Student: The target is a STAS domain-containing protein from the Rhizobium/Agrobacterium group.

Target sequence: MTMITQTLPHETIALPQALTIRTVQTTRDQLLTGLSTGQAVVIDIPVDAEVDLSFIQLIEAARMSAQTNGQDLTLQSAAAGGVLSTLERSGFLTDMDPSARFFWLHER

Starting minibinder: SKEEALKEIKKLIKELENADKKEAIKIIRKIFRVAVKQGLFGDELFELVKEIDKKLKKKGIFDEKDFEYDEN

Here is the predicted structure of the unmutated complex.
Amino acid sequence: MTMITQTLPHETIALPQALTIRTVQTTRDQLLTGLSTGQAVVIDIPVDAEVDLSFIQLIEAARMSAQTNGQDLTLQSAAAGGVLSTLERSGFLTDMDPSARFFWLHER
Amino acid sequence: SKEEALKEIKKLIKELENADKKEAIKIIRKIFRVAVKQGLFGDELFELVKEIDKKLKKKGIFDEKDFEYDEN
Repeated sequence: MTMITQTLPHETIALPQALTIRTVQTTRDQLLTGLSTGQAVVIDIPVDAEVDLSFIQLIEAARMSAQTNGQDLTLQSAAAGGVLSTLERSGFLTDMDPSARFFWLHER
Repeated sequence: SKEEALKEIKKLIKELENADKKEAIKIIRKIFRVAVKQGLFGDELFELVKEIDKKLKKKGIFDEKDFEYDEN
């Protein structure tokens, strides 16, 4: 059984359908704004989102930053749809460390 | 230091030019690890993501549907 985070105050970031290089600056701004509150941040990614590698890179970098700073950053749901297919197709899941794997897939 | 981190990142970005797919992913992870360790988050991180994306697009070892062209 995966341990569920405590019911602390949190900020949910609802991301749009388009999560690509054209929108990556907007996504970054949303993440920075949420993280600046000091609250736990939960990212909600539409299952049918259009995703490219720039989005994957941004979120992975944000995950590493939050981990280093002791900030709580999570996905509302395990990667699915466009996000999951992009992760698989790019090879980002290969040799992923356990904390990254839990972040993206909510498993293991 | 920040200056040393930026030099290492430049070196790693150049190494992407000759990397296969598996190596490219490892290099990208290392770039972000170096950047985050030096507190390079915000505008600098965004510029890194854009730079890496351009390099990966030029290499052609990733599926075209994993990129969107920057046409403005």

All structures and binding effects here are computed predictions, not measurements. What does the first trial, D66Y, do?

Tutor: It is predicted to impair binding greatly. The binder's loop residue D66 forms a salt bridge with target R89 and a backbone hydrogen bond with target L53. Tyrosine removes the charge, a plausible cause, but the variant cannot be placed reliably, so its contacts are unknown.

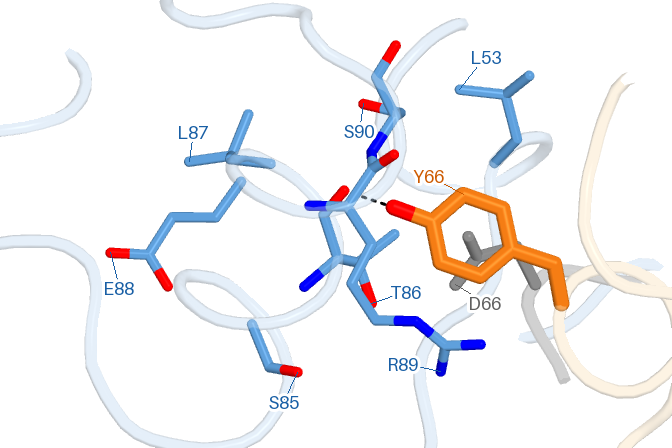
D66Y near target L53 and R89, with the old side chain gray, the new one orange and target residues blue. Throughout, dashed lines are the polar contacts of just the one model drawn; the discussion ignores those that don't recur across predictions.

Student: What about F67Y?

Tutor: Predicted binding is impaired. This loop ring shifts from target L53 to I21, and binder D66 loses its backbone hydrogen bond. The added hydroxyl may unsettle the loop.

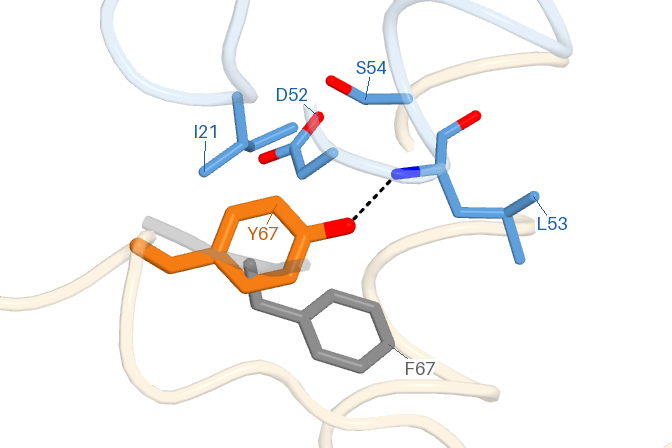
F67Y near target I21 and L53, with the old binder overlaid on the new pose.

Student: And R29V+E68R?

Tutor: The pair is predicted to impair binding severely. Binder R29, in helix 2, hydrogen-bonds to the target backbone at F92 and T94, while loop residue E68 bonds to target T20 and pairs with R22. Valine cannot make those side-chain bonds, and arginine reverses the charge at 68. No dependable pose emerges, and neither substitution can be singled out.

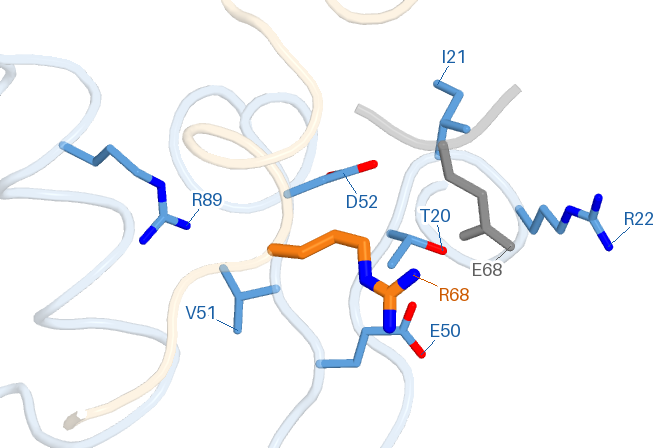
E68R overlaid on the earlier pose, near target T20, R22 and D52.

Student: How does D66A fare?

Tutor: It is predicted to impair binding. Alanine only grazes target D52, L53 and R89, losing both the salt bridge and the backbone bond. Together with D66Y, this suggests that aspartate anchors the loop.

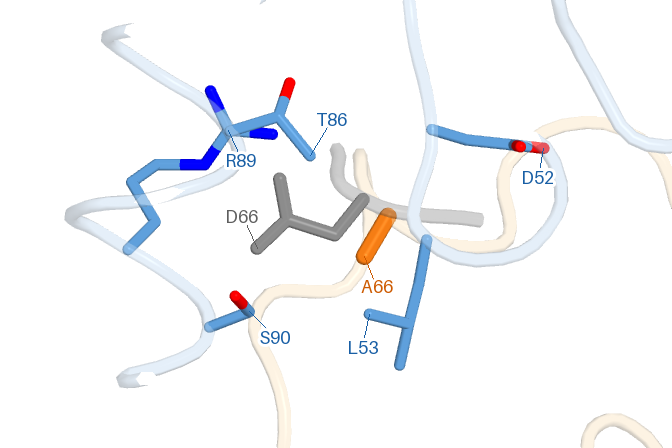
D66A beside target D52, L53 and R89.

Student: What happens with I25M+K65Q?

Tutor: Modelled binding is impaired. Methionine in helix 2 still rests on target F92, and glutamine in the loop still meets target R89, now without a like charge. These contacts do not explain the loss.

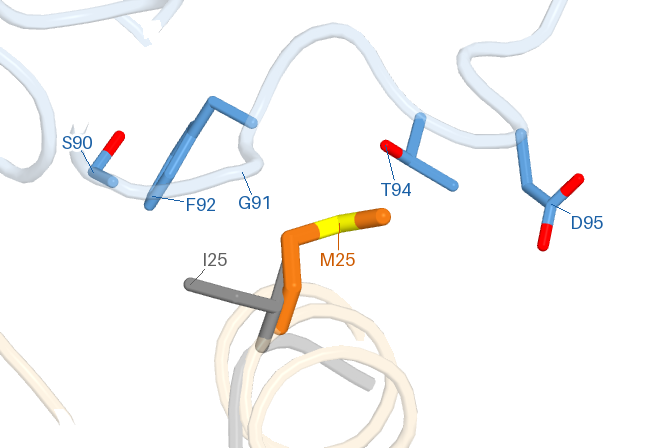
I25M near target S90, G91 and F92.

Student: And D53F, in helix 3?

Tutor: Predicted binding stays about the same. Aspartate only skims target I21, S54 and Q57, whereas phenylalanine lies against I21, D52, L53 and S54. The extra contact brings no clear benefit, so aspartate stays.

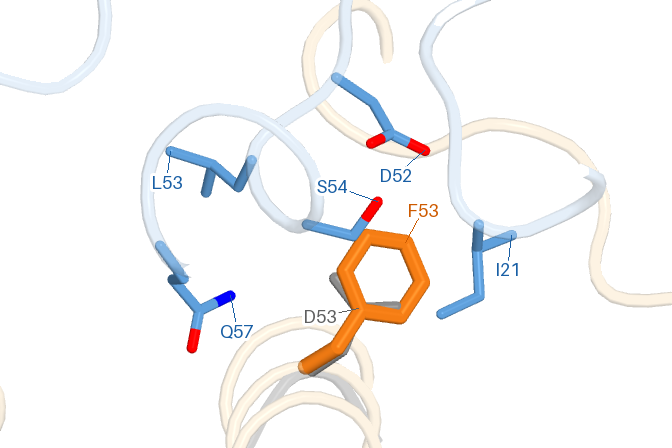
D53F among target I21, D52, L53 and S54.

Student: What does I28L+F41Y do?

Tutor: A large impairment of binding is predicted. Binder position 28 makes little contact either way. Loop residue F41 nestles among target L32, L35, A62 and S65, but tyrosine keeps only S65. Its hydroxyl may suit this mostly nonpolar patch poorly, though I28L could contribute.

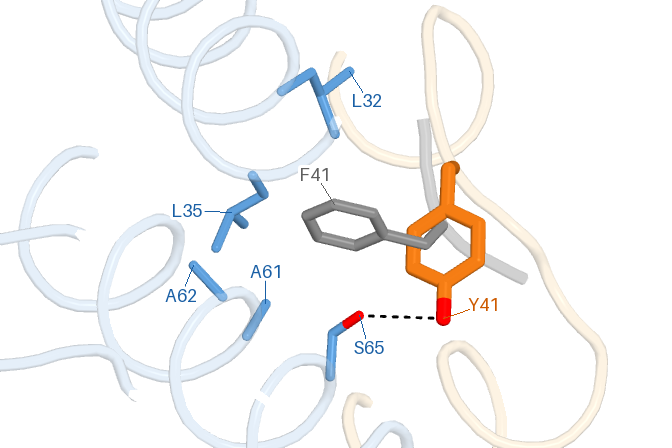
F41Y near target L32, L35, A62 and S65.

Student: What about F67W?

Tutor: It is predicted to impair binding. Tryptophan keeps target L53 and adds D52, but contacts elsewhere with target Q57, T68 and R89 disappear. Like tyrosine, it may be too bulky here.

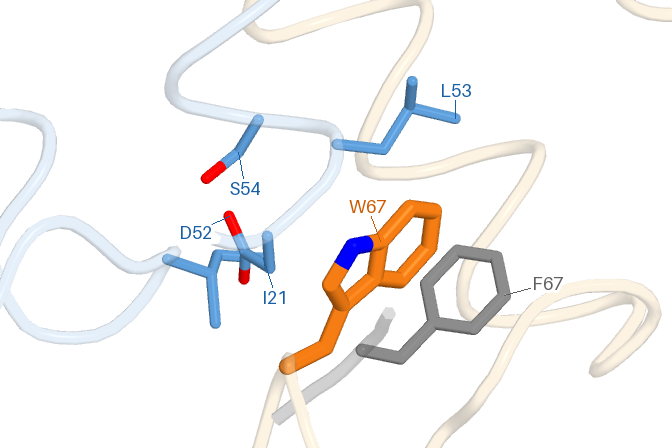
F67W beside target D52 and L53.

Student: And D53H?

Tutor: Little change in binding is expected. Histidine settles against target I21 and binder Y69 reaches target R22, while contacts with target Q57 and T68 are lost. The starting sequence remains the working design.

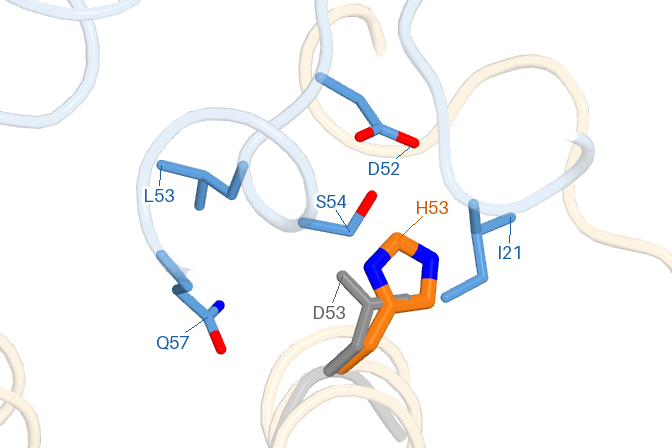
D53H near target I21, S54 and Q57.

Student: How does V49I fare?

Tutor: It is predicted to improve binding and enters the working design. This helix 3 residue keeps target S54 and Q57 and now reaches L58, so the extra methyl group probably fills a nonpolar gap. Binder D53 also gains a hydrogen bond to target Q57.

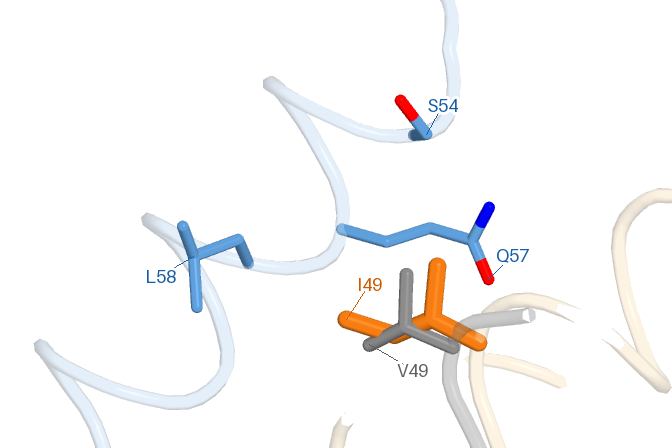
V49I with target S54, Q57 and L58.

Student: What comes of K65R+E68S?

Tutor: Predicted binding improves, and both are kept. Arginine lies against target R89, as lysine does. In the working design, E68 only brushes target T20 and D52; serine packs against T20 and hydrogen-bonds to D52. Removing a negative charge near that aspartate may help, but the trial does not separate the substitutions.

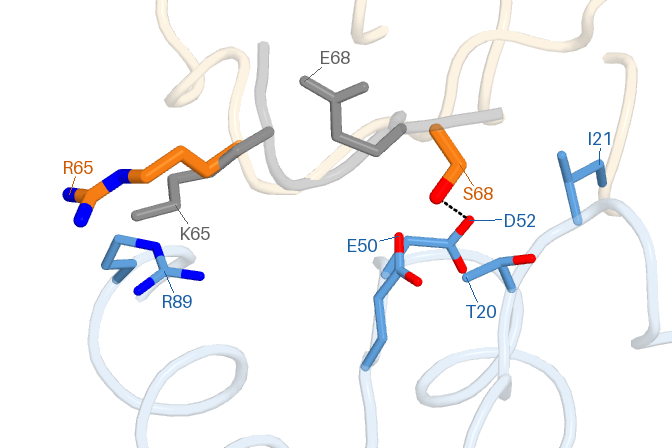
K65R+E68S near target T20, D52 and R89.

Student: And L45I+S68G?

Tutor: Binding is predicted to hold level, and neither is kept. Isoleucine in helix 3 retains target A61 and adds R28. Glycine loses target T20 but bonds to D52 through its backbone, hinting that serine's hydroxyl is dispensable.

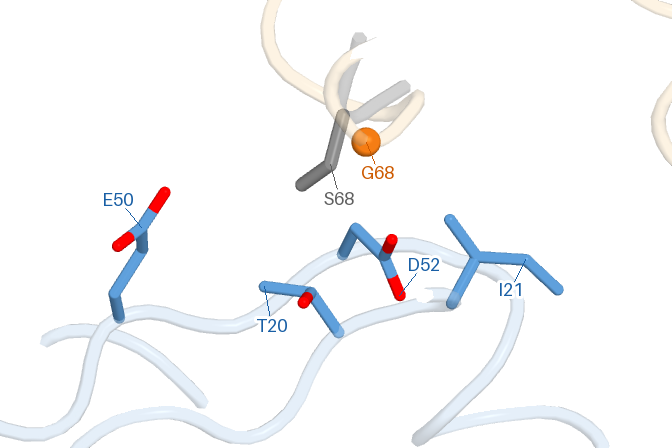
S68G near target T20 and D52.

Student: What about F32L+K50R?

Tutor: Together they are predicted to improve binding, and both join the working design. In helix 2, leucine keeps target Q57 and trades A61 for E60 and M64, perhaps fitting that helical surface better than a ring. Position 50 touches target I21 before and after. Either substitution could be responsible.

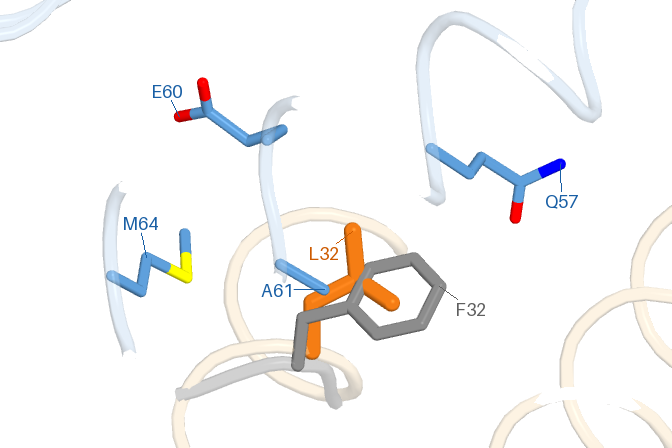
F32L against target Q57, E60, A61 and M64.

Student: What does I25M+D43L do?

Tutor: It leaves predicted binding about unchanged and is not carried forward. Methionine extends from target F92 to S90 and G91, while leucine in helix 3 gives up the salt bridge to target R28. A gain and a loss may cancel.

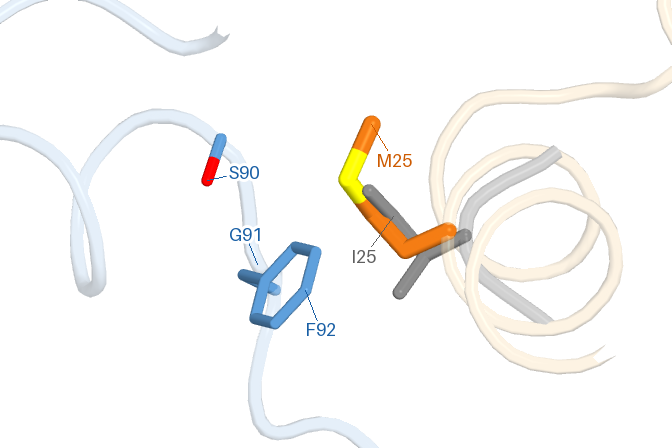
I25M with target S90, G91 and F92.

Student: And I49M+S68W?

Tutor: This pair is predicted to impair binding sharply. Methionine loses isoleucine's contact with target L58. Tryptophan lies on target I21 and S54, giving up T20 and the backbone bond to D52. Poorer packing at 49, bulk at 68 or both could be the cause.

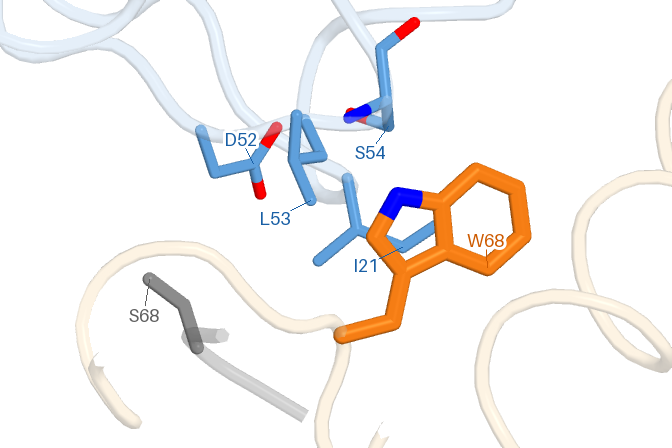
S68W near target I21, D52 and S54, with the old binder overlaid on the new pose.

Student: How does F46L fare?

Tutor: Improved binding is predicted, so it is kept. Leucine in helix 3 holds target V24 and Q25 and adds R28, while binder F41 gains target L31. The smaller side chain may let the helices settle together.

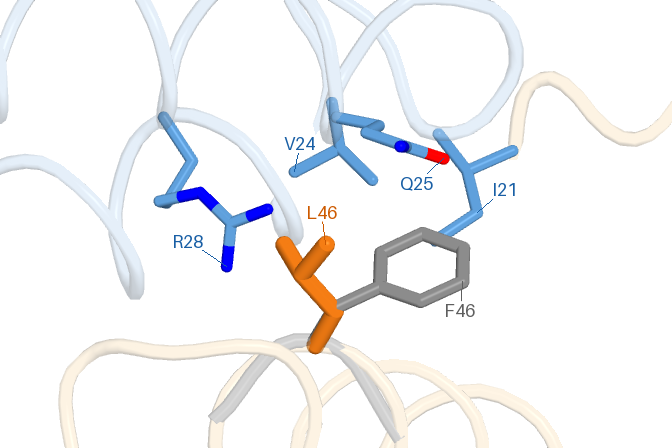
F46L beside target V24, Q25 and R28.

Student: What does F67Y do in this working design?

Tutor: Again it is predicted to impair binding. Phenylalanine only grazes target D52 and L53, and tyrosine just D52. Farther away, binder K22 loses target T94, and binder K26 loses its salt bridge to target D95. The binder may shift, though the local contacts explain little.

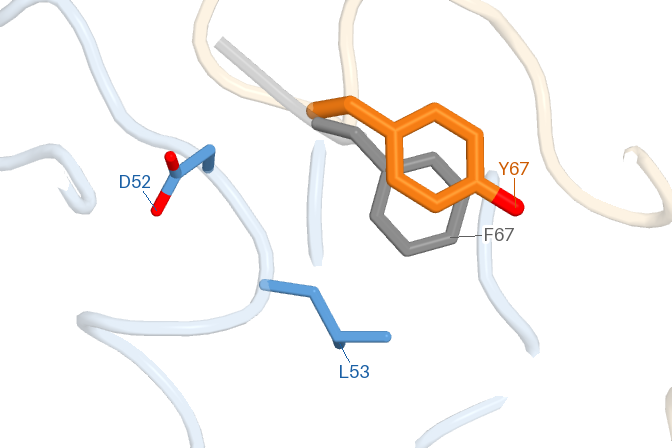
F67Y near target D52 and L53.

Student: Which design is best overall?

Tutor: The one carrying F32L+F46L+V49I+K50R+K65R+E68S. It is predicted to bind far better than the start, with a confidently modelled interface.

Final sequence: SKEEALKEIKKLIKELENADKKEAIKIIRKILRVAVKQGLFGDELLELIREIDKKLKKKGIFDERDFSYDEN

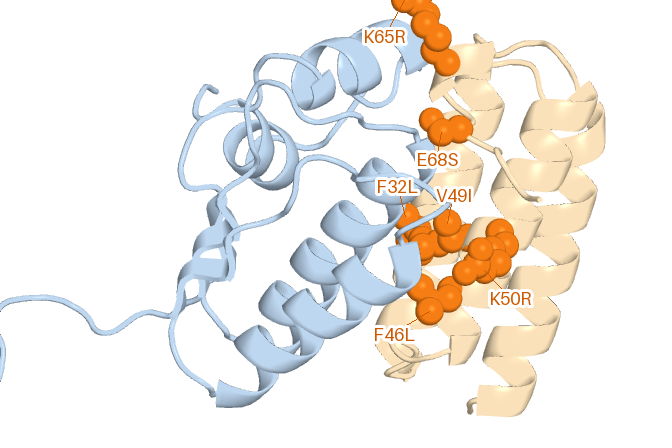
The final complex, with the target pale blue, the binder pale orange and substituted side chains as orange spheres.

Student: What does this target want from a binder?

Tutor: The predictions favor medium-sized aliphatic side chains against its helices: binder I49 at target L58, L46 at target V24, Q25 and R28, and L32 at target Q57, E60 and M64, though L32 is tested only with R50. Binder F41 covers the nonpolar patch around target L31, L32 and A62.

Around that core, they favor aspartate at binder 66, pairing with target R89 and the L53 backbone, and a small neutral residue at 68 beside target D52, seen alongside binder R65. Binder R29 supplies hydrogen bonds to the target backbone at F92 and T94.

They argue against replacing binder D66 or enlarging F67 and, from paired substitutions only, against tyrosine at 41, methionine at 49, valine at 29 and bulky residues at 68. More contact alone, as with rings at binder 53, is not enough to improve predicted binding.